Biochemist: The target is the N-terminal domain of the class-mu 28 kDa glutathione S-transferase from Schistosoma mansoni: EHIKVIYFDGRGRAESIRMTLVAAGVDYEDERISFQDWPKIKPTIPGGRLPAVKVTDDHGHVKWMLESLAIARYMAKKHHMMG

The starting antibody Fv is: VH: QVQLVQSGAEVKKPGASVKVSCKASGYTSTSAVFHWVRQAPGQGLEWMGRIIPSSGGTKYAPRLQDRVTMTRDTSTSTVYMELSSLRSEDTAVYYCARNDFRPPTPAFYWGQGTTVTVSS VL: DVVMTQSPLSLPVTLGQPASISCKSSQSSEEEVIYYPVNWFQQRPGQSPRRLIYETANRASGVPDRFSGSGSGTDFTLKISRVEAEDVGVYYCMQMQENSDTFGQGTRLEIK

This is the structural model for those sequences.
């Protein structure tokens, strides 16, 4: 499972997500988006907002998660229950 | 660059089985999934299932899970789809497709299709 | 079981005019924050399908820039900014989920 956390550079909204993944010992890719690049990236992000988490499984299936606090709670629940 | 070549057309009677092969050639990534998709005459695409060639792991469409088996042979870069207890409504073109999903260049390839005719 | 519903099913278009195809997934995420992308495929008469769009909005290699994809939640759109004769064919959306990979019914694009 490959996890990418996508967020605006210099914004702290992704911190709860990153802290949860680190605490769970889960590897993730960190992608920071500048405001200059955002118009090009926005159409590829469901809901058109950051932070977002992209998960790609071993079968090539992609799912996205939005809303920083809800994502952090989901990740904590998933990895705690899976652990 | 990747080509998918499928086995030739088949004519079968109801109740028989058919096994279609799909051989990948060219550069082949390890992060790939093969799908099997069929298309009855004049109709749309119907997903049948997928197989991960590296592990052999499979997932089948619920409507077909009792009759379909997908396998692979990693030494020949070939995947197989076998459909048993054939009925006339199984008459279709059967496609294999390969999803190379690893960044940075995802690619999706289709075989040429294999016509399977089930006639009583 | 996920159902992908396309509209329209038949799309006659005048050459040079825009075209828009809608695809709607029946499955809201079971987790309120989870969203699934779609692929778009084109099947020209007598040919195997080819992928036009992956992950909702990314154009596949070699696909003309008159094709674009968009969407959010469960609603997705494929647009052709100016239809050309070579665009005749059937267009399918496809969504891949953990338990279900599903095609829409197809939209037949014809030149009128």
């Amino acid at each position: 499972e490959h996890i990418k956390v996508i967020y605006f550079d210099g914004r702290g909204r992704a911190e709860s997500i990153r802290m949860t993944l680190v605490a769970a010992g889960v590897d993730y890719e960190d992608e920071r988006i500048s405001f200059q690049d955002w118009p090009k990236i926005k159409p590829t992000i469901p809901g058109g907002r950051l932070p977002a988490v992209k998960v790609t499984d071993d079968h090539g299936h992609v799912k996205w998660m939005l809303e920083s606090l809800a994502i952090a709670r989901y990740m904590a629940k998933k990895h705690h229950m899976m652990g | 660059q990747v080509q998918l070549v499928q086995s030739g057309a088949e004519v079968k009677k109801p109740g028989a089985s058919v096994k279609v092969s799909c051989k990948a050639s060219g550069y082949t990534s390890t992060s790939a999934v093969f799908h099997w998709v069929r298309q009855a005459p004049g109709q749309g695409l119907e997903w049948m299932g997928r197989i991960i060639p590296s592990s052999g792991g499979t997932k089948y469409a619920p409507r077909l899970q009792d009759r379909v088996t997908m396998t692979r042979d990693t030494s020949t870069s070939t995947v197989y789809m076998e459909l048993s207890s054939l009925r006339s409504e199984d008459t279709a073109v059967y496609y294999c497709a390969r999803n190379d999903f690893r960044p940075p260049t995802p690619a999706f390839y289709w075989g040429q299709g294999t016509t399977v005719t089930v006639s009583s | 079981d996920v159902v992908m519903t396309q509209s329209p099913l038949s799309l006659p278009v005048t050459l040079g005019q825009p075209a828009s195809i809608s695809c709607k997934s029946s499955q809201s995420s079971e987790e309120e924050v989870i969203y699934y992308p779609v692929n778009w495929f084109q099947q020209r008469p007598g040919q195997s399908p080819r992928r036009l769009i992956y992950e909702t909005a990314n154009r596949a290699s070699g696909v003309p820039d008159r094709f674009s994809g968009s969407g959010s939640g469960t609603d997705f759109t494929l647009k052709i900014s100016r239809v050309e004769a070579e665009d005749v064919g059937v267009y399918y959306c496809m969504q891949m989920q953990e338990n279900s990979d599903t095609f829409g019914q197809g939209t037949r694009l014809e030149i009128k």

How does it sit?

Structural biologist: Every structure and outcome here is a prediction, with no affinity measurement behind it. Numbering runs sequentially along each chain.

Heavy-chain Val33, Arg50, Ile52 and Phe101 gather around His59 in a target loop. Light-chain CDR-L1 follows the adjoining strand: its Tyr35 forms a backbone hydrogen bond with target Trp64, its Ile34 and Tyr36 meet target Lys63, and its Val33 reaches Ala70 on a target helix. Light-chain Glu55 makes a salt bridge with target Lys54.

Biochemist: Taking that as the reference, what about light-chain Glu31Trp and Ile34Thr?

Structural biologist: Predicted affinity decreases slightly. Light-chain Trp31 rests against target Glu67 and hydrogen-bonds to it, where glutamate had no lasting partner. Threonine keeps isoleucine's contact with target Lys63, but light-chain Ala57 leaves target Thr44. Neither replacement can be blamed individually.

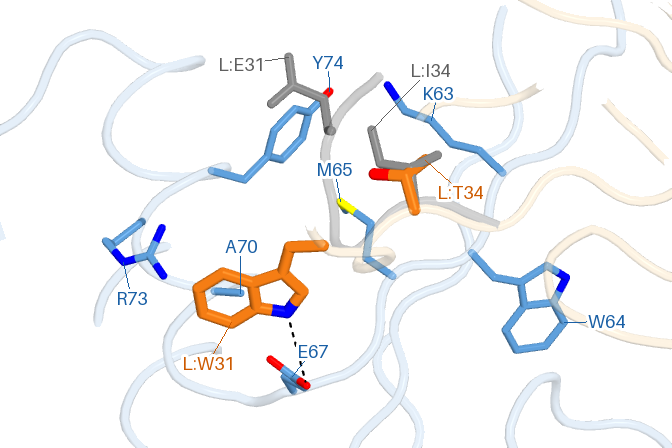
Light-chain Glu31Trp and Ile34Thr near target Lys63 and Glu67, with old side chains gray, new ones orange and target residues blue. Only one of the repeated predictions is pictured each time, with dashes for its possible hydrogen bonds; the discussion ignores those that don't recur across predictions.

Biochemist: Heavy-chain Val33Leu with light-chain Asp101Ser?

Structural biologist: The pair is predicted to be tolerated, and the reference stays. Leucine only grazes target His59, where valine sat closely, and serine gives up aspartate's hydrogen bond to target His61. Neither interaction seems essential.

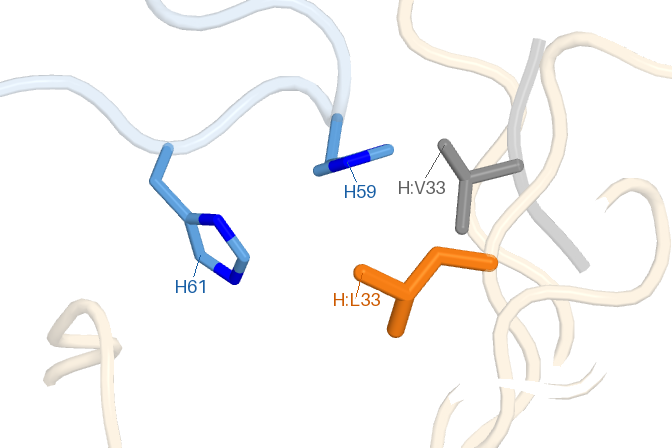
Heavy-chain Val33Leu beside target His59 and His61.

Biochemist: Light-chain Ile34Tyr and Tyr35Glu?

Structural biologist: The modelled interface deteriorates, although the new tyrosine adds contacts with target Met65 and Tyr74. Glutamate preserves the backbone bond to target Trp64 but puts a charge against nonpolar target Pro46 and Leu66, which may cost more than the tyrosine gains.

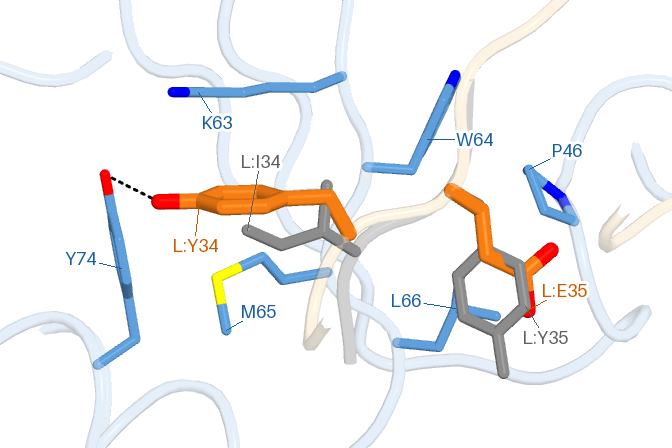
Light-chain Ile34Tyr and Tyr35Glu with target Pro46, Met65, Leu66 and Tyr74.

Biochemist: Heavy-chain Ile52Val with light-chain Gln97Leu?

Structural biologist: Predicted affinity increases slightly, and this mutant becomes the reference. The smaller valine still touches target His59. Light-chain Leu97 makes a backbone hydrogen bond to target His61, which glutamine only brushed. Such a bond needs no particular side chain, so the source of the gain is uncertain.

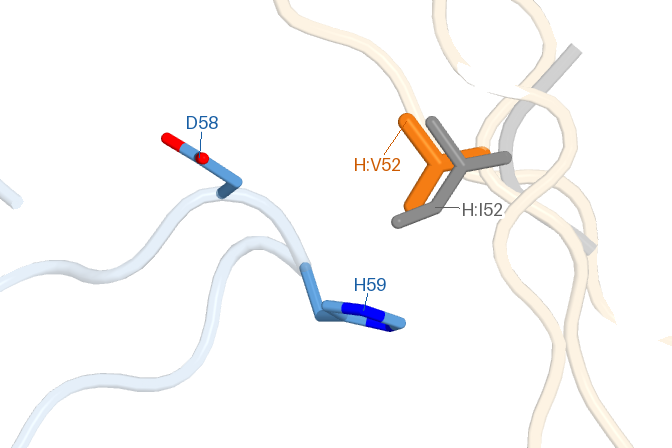
Heavy-chain Ile52Val beside target Asp58 and His59.

Biochemist: What happens with light-chain Asn58Tyr and Leu97Gln?

Structural biologist: Predicted affinity is about unchanged, so neither is kept. Tyrosine lies against target Thr44 more fully than asparagine did. Glutamine now retains the backbone bond to target His61, so that bond doesn't require leucine.

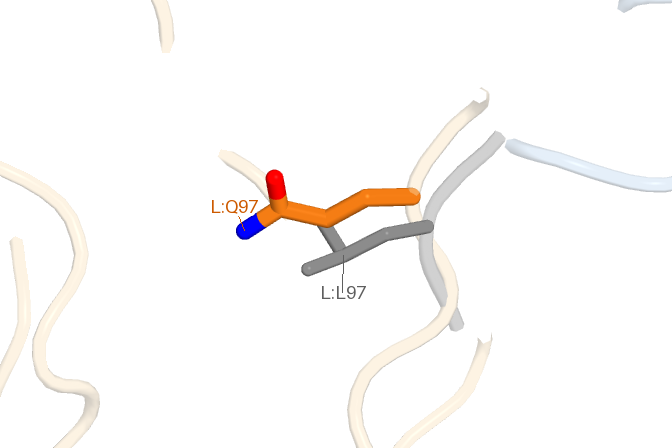
Light-chain Leu97Gln, with no target residue near enough to draw.

Biochemist: Light-chain Ile34Trp and Tyr36Glu?

Structural biologist: This mutant is disfavored by the calculation. Tryptophan, despite its bulk, only skims target Trp64. Glutamate stays against target Lys63 and hydrogen-bonds to target His61, but light-chain Val33 loses its backbone bond to target Leu66, and heavy-chain contacts with both target histidines thin out. CDR-L1 may be sitting differently.

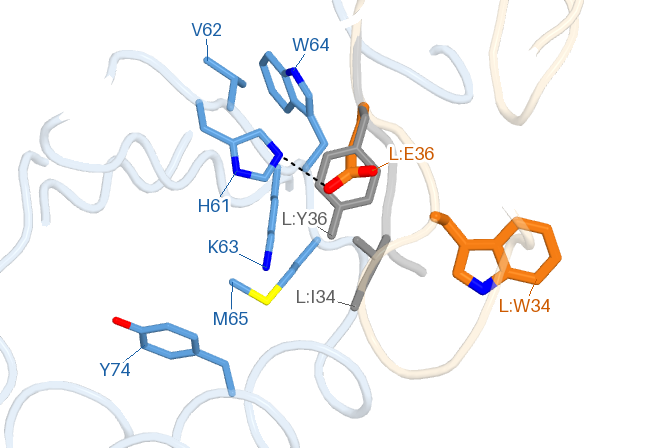
Light-chain Ile34Trp and Tyr36Glu with target His61, Lys63 and Trp64.

Biochemist: Light-chain Val33Phe and Asn58Leu?

Structural biologist: The pair is predicted to be advantageous, and both enter the reference. Valine touched target Glu67 and Ala70; phenylalanine also reaches target Met65, Ile71 and Tyr74, keeping the backbone bond to target Leu66. Leucine settles against target Thr44. The ring plausibly helps by covering a largely hydrophobic patch between strand and helix, though this mutant doesn't separate the replacements.

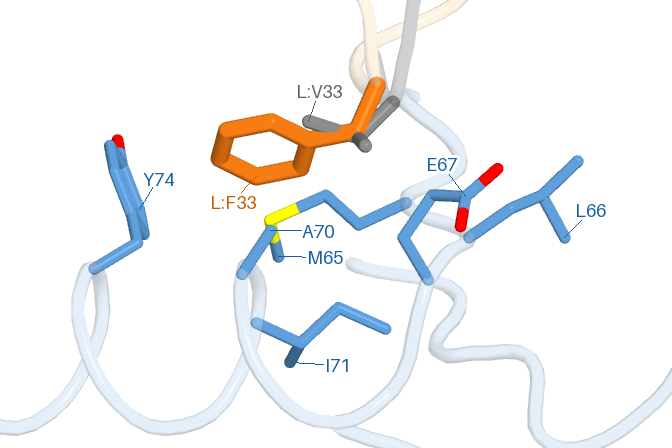
Light-chain Val33Phe with target Met65, Ala70, Ile71 and Tyr74.

Biochemist: Heavy-chain Pro103Gln with light-chain Glu32Asp?

Structural biologist: The modelled interface improves slightly, and both are carried forward. Neither position contacts the target consistently, before or after. Heavy-chain Arg102 gains a salt bridge to target Asp58, perhaps because removing the neighboring proline frees the loop, but any effect looks indirect.

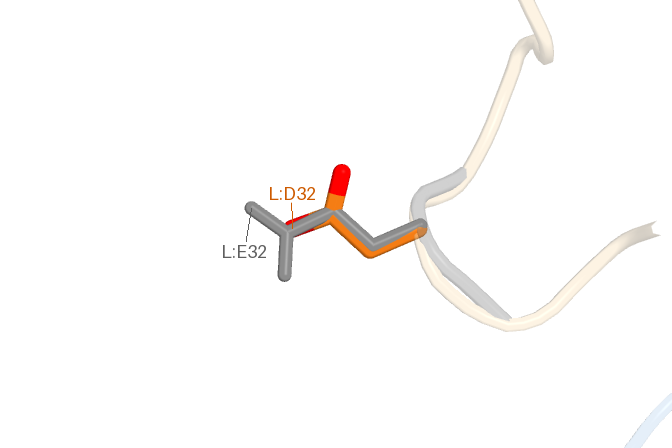
Light-chain Glu32Asp, with no target residue within drawing range.

Biochemist: And heavy-chain Arg102Gly with light-chain Asp32Glu?

Structural biologist: They are predicted to be tolerated, leaving the reference in place. Glycine loses arginine's salt bridge to target Asp58 and its hydrogen bond to the target Asp57 backbone, while light-chain position 32 remains unengaged. Those polar links appear dispensable.

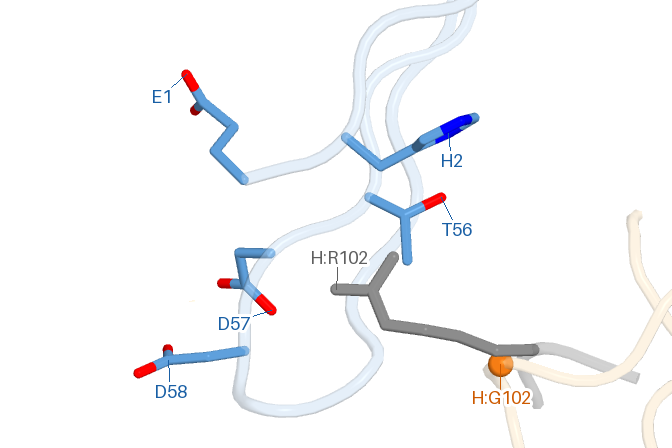
Heavy-chain Arg102Gly near target Asp57 and Asp58.

Biochemist: Light-chain Tyr36Ser and Met96Ser?

Structural biologist: Predicted affinity decreases. Light-chain Ser96 still meets target His61, but light-chain Ser36 loses tyrosine's contact with target Lys63, and heavy-chain Arg50 lets go of target His61. An aromatic ring can cover lysine's hydrocarbon stem as serine cannot, which may explain part of the loss.

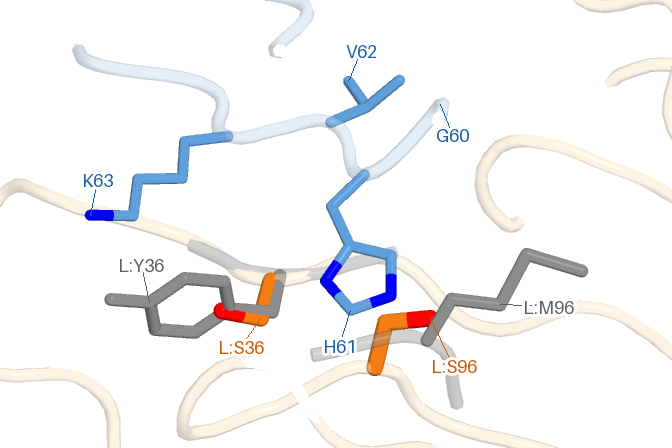
Light-chain Tyr36Ser and Met96Ser with target His61, Val62 and Lys63.

Biochemist: Heavy-chain Arg102Leu with light-chain Leu58Tyr?

Structural biologist: The calculation finds little difference, and the reference stands. Leucine trades arginine's polar links for packing against target His2 and Thr56. Tyrosine stays on target Thr44 and adds a hydrogen bond to it. Both positions seem to accept varied chemistry.

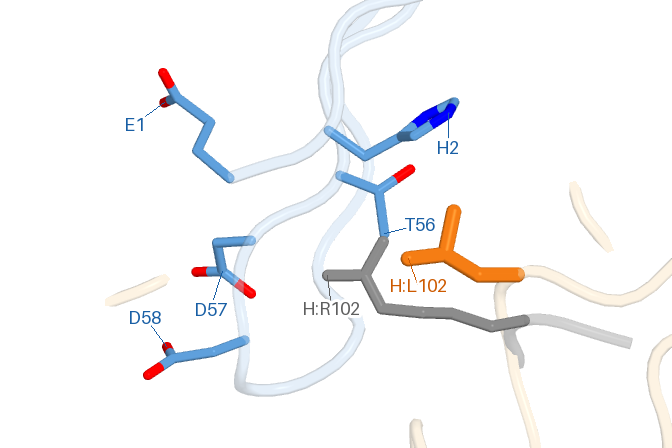
Heavy-chain Arg102Leu near target His2, Thr56 and Asp58.

Biochemist: How about heavy-chain Phe101Asn with light-chain Phe33Asp?

Structural biologist: That is predicted to be damaging. Asparagine hardly reaches the loop where phenylalanine covered target Thr56, Asp58, His59 and Gly60. Aspartate forms a salt bridge with target Arg73 but abandons the hydrophobic patch and the backbone bond to target Leu66. New charge pairs apparently cannot make up for losing both rings.

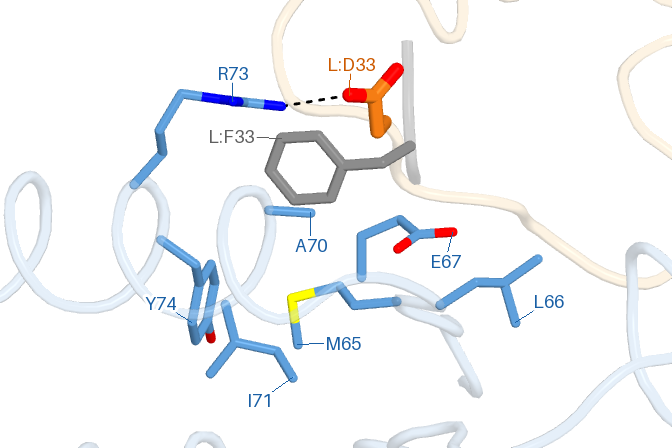
Light-chain Phe33Asp with target Met65, Leu66, Arg73 and Tyr74.

Biochemist: Heavy-chain Ser29Phe with light-chain Phe33Val?

Structural biologist: The calculation slightly disfavors this mutant. Heavy-chain position 29 has no stable target partner either way. Valine keeps the backbone bond, but its packing shrinks to target Ala70, and light-chain Leu58 leaves target Thr44. This suggests the ring's wider reach contributes.

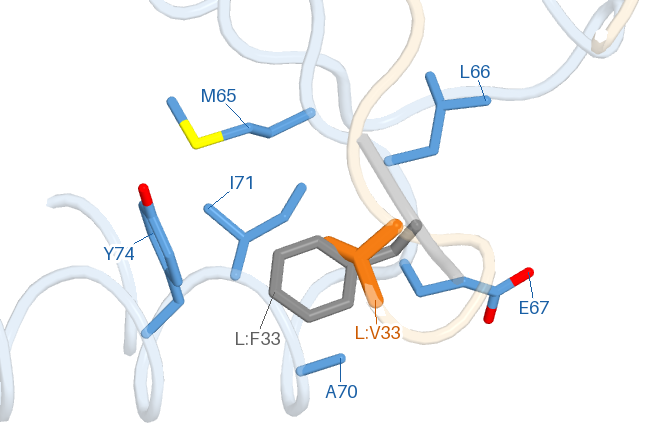
Light-chain Phe33Val with target Met65, Leu66 and Ala70.

Biochemist: Heavy-chain Arg50His with light-chain Ile34Ala?

Structural biologist: The modelled interface deteriorates. Histidine holds target His59 but loses arginine's reach to target His61. Alanine retains target Lys63 while dropping target Met65 and Tyr74, and light-chain Phe33 also leaves that methionine. Isoleucine may help seat the neighboring ring, though either replacement could be responsible.

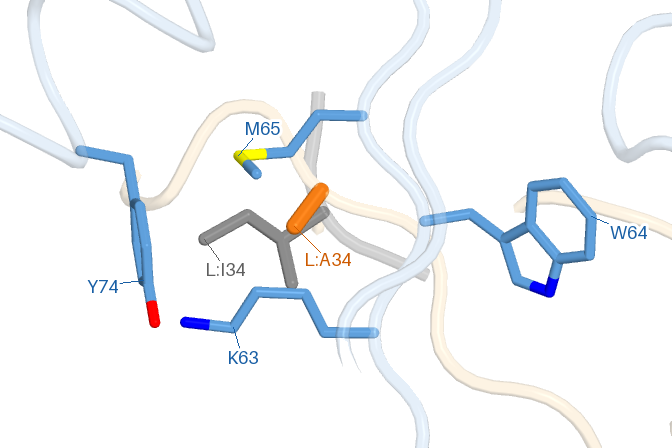
Light-chain Ile34Ala with target Lys63, Met65 and Tyr74.

Biochemist: Heavy-chain Arg50Asn with light-chain Phe33Leu?

Structural biologist: Predicted affinity holds roughly level, and the reference is unchanged. Asparagine keeps only a hydrogen bond to target His59; leucine keeps the backbone bond and contact with target Glu67. A new salt bridge from heavy-chain Lys59 to target Asp57 might compensate, but the contacts don't readily explain why so much lost packing is tolerated.

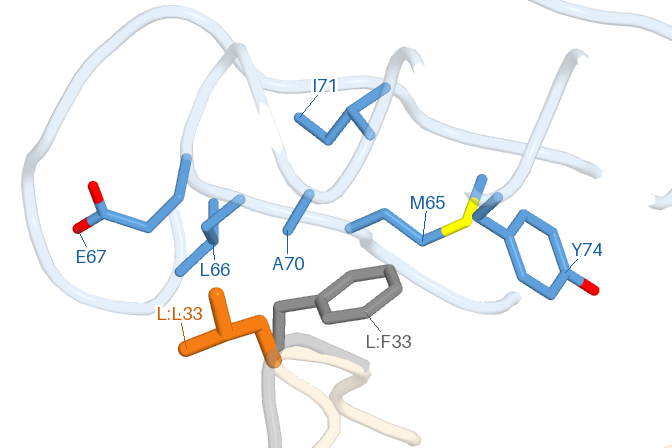
Light-chain Phe33Leu with target Leu66, Glu67 and Ala70.

Biochemist: Heavy-chain Arg102Gly with light-chain Phe33Val?

Structural biologist: Together they are predicted to be damaging. Glycine again sheds the links to target Asp57 and Asp58, while valine touches target Leu69 and Ala70 instead of the wider patch. Since this glycine was tolerated earlier, valine is the likelier cause.

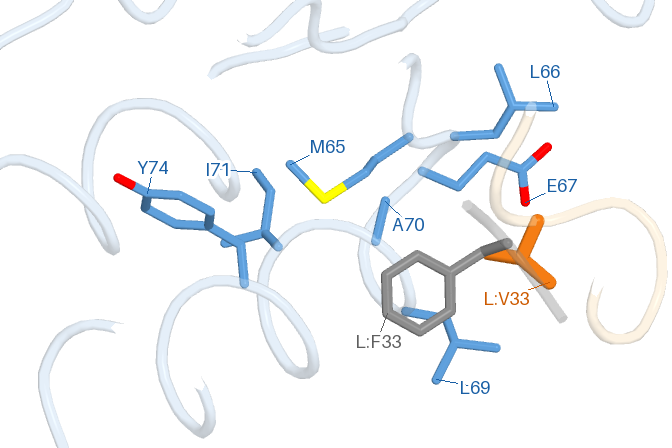
Light-chain Phe33Val with target Leu69, Ala70 and Ile71.

Biochemist: Heavy-chain Val52Leu with light-chain Phe33Val?

Structural biologist: Predicted affinity decreases. Light-chain Val33 misses target Met65, Ile71 and Tyr74. Leucine still meets target His59, but heavy-chain Arg50 loses its hydrogen bonds to both target histidines, so crowding there may add to the cost of removing the ring.

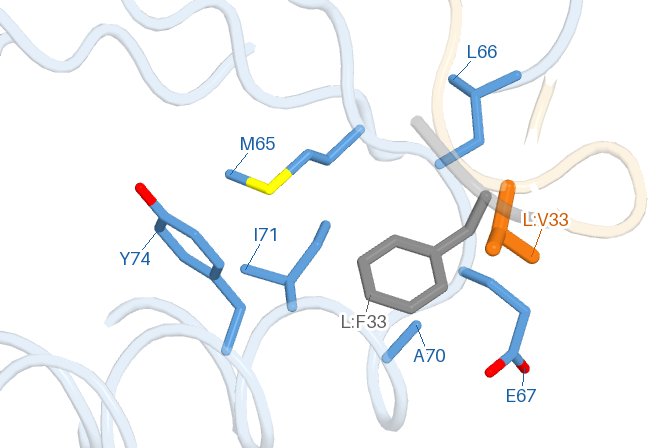
Light-chain Phe33Val with target Glu67, Ala70 and Tyr74.

Biochemist: Light-chain Glu55Trp and Leu97Tyr?

Structural biologist: The pair is disfavored by the calculation. Tryptophan lies against target Lys54 and Val62 but cannot form glutamate's salt bridge. Tyrosine loses the backbone bond to target His61, which heavy-chain Arg50 also releases. Added bulk seems a poor exchange for these polar interactions.

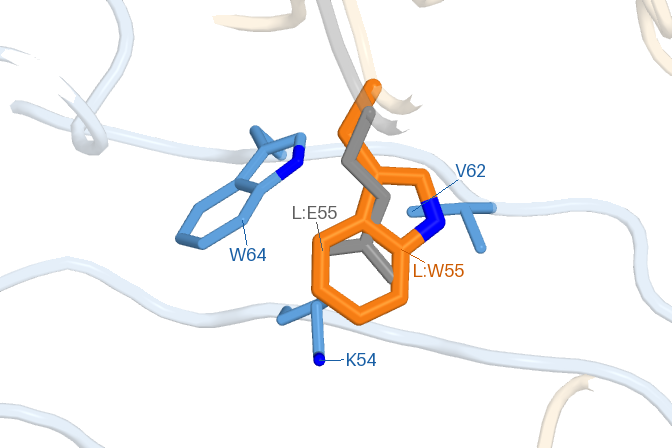
Light-chain Glu55Trp with target Lys54, Val62 and Trp64.

Biochemist: Light-chain Leu58Tyr and Leu97Gln?

Structural biologist: They are predicted to be tolerated, without displacing the reference. Tyrosine takes over leucine's contact with target Thr44, and glutamine maintains the backbone bond to target His61, so each position keeps its role.

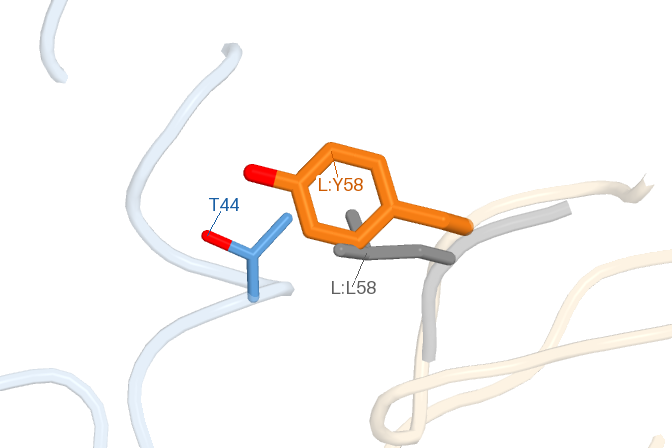
Light-chain Leu58Tyr beside target Thr44.

Biochemist: Which design comes out best overall?

Structural biologist: The current reference, carrying heavy-chain Ile52Val and Pro103Gln with light-chain Glu32Asp, Val33Phe, Asn58Leu and Gln97Leu: VH: QVQLVQSGAEVKKPGASVKVSCKASGYTSTSAVFHWVRQAPGQGLEWMGRIVPSSGGTKYAPRLQDRVTMTRDTSTSTVYMELSSLRSEDTAVYYCARNDFRQPTPAFYWGQGTTVTVSS VL: DVVMTQSPLSLPVTLGQPASISCKSSQSSEEDFIYYPVNWFQQRPGQSPRRLIYETALRASGVPDRFSGSGSGTDFTLKISRVEAEDVGVYYCMQMLENSDTFGQGTRLEIK

The calculation favors it over the starting design by a large margin, with moderate confidence in its modelled interface.

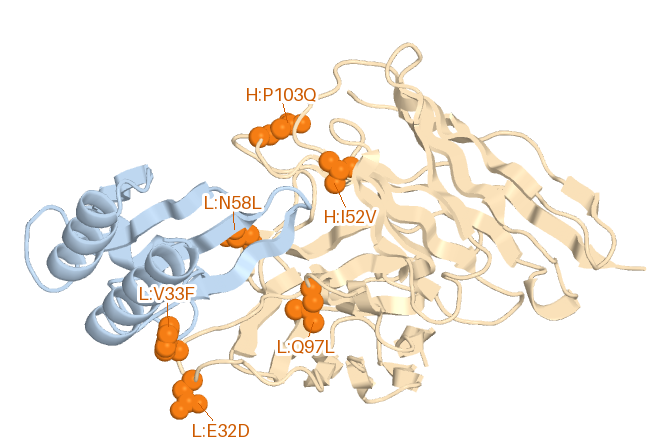
The whole final complex, with the target pale blue, the binder pale orange and side chains that differ from the start as orange spheres.

Biochemist: So what does this target want from a binder?

Structural biologist: The predictions favor a CDR-L1 whose backbone pairs with target Trp64 and Leu66 while its side chains cover the nearby nonpolar surface. At light-chain position 33, they favor a large hydrophobic residue: phenylalanine reaches furthest, leucine is tolerated in one pairing, and mutants returning to valine or introducing aspartate fall behind.

They also favor keeping light-chain Ile34 against target Met65 and Tyr74, aromatic light-chain Tyr35 and Tyr36 along the strand, acidic light-chain Glu55 opposite target Lys54, and the heavy-chain Phe101 ring on the target His59 loop, with compact heavy-chain Val52 nearby. Replacements come in pairs, so these individual preferences remain inferences.

Heavy-chain position 102 and light-chain position 58 look permissive. The predictions argue against shrinking the hydrophobic CDR-L1 side chains, swapping them for acids, or adding aromatic bulk at light-chain positions 34 and 55, even when new contacts appear.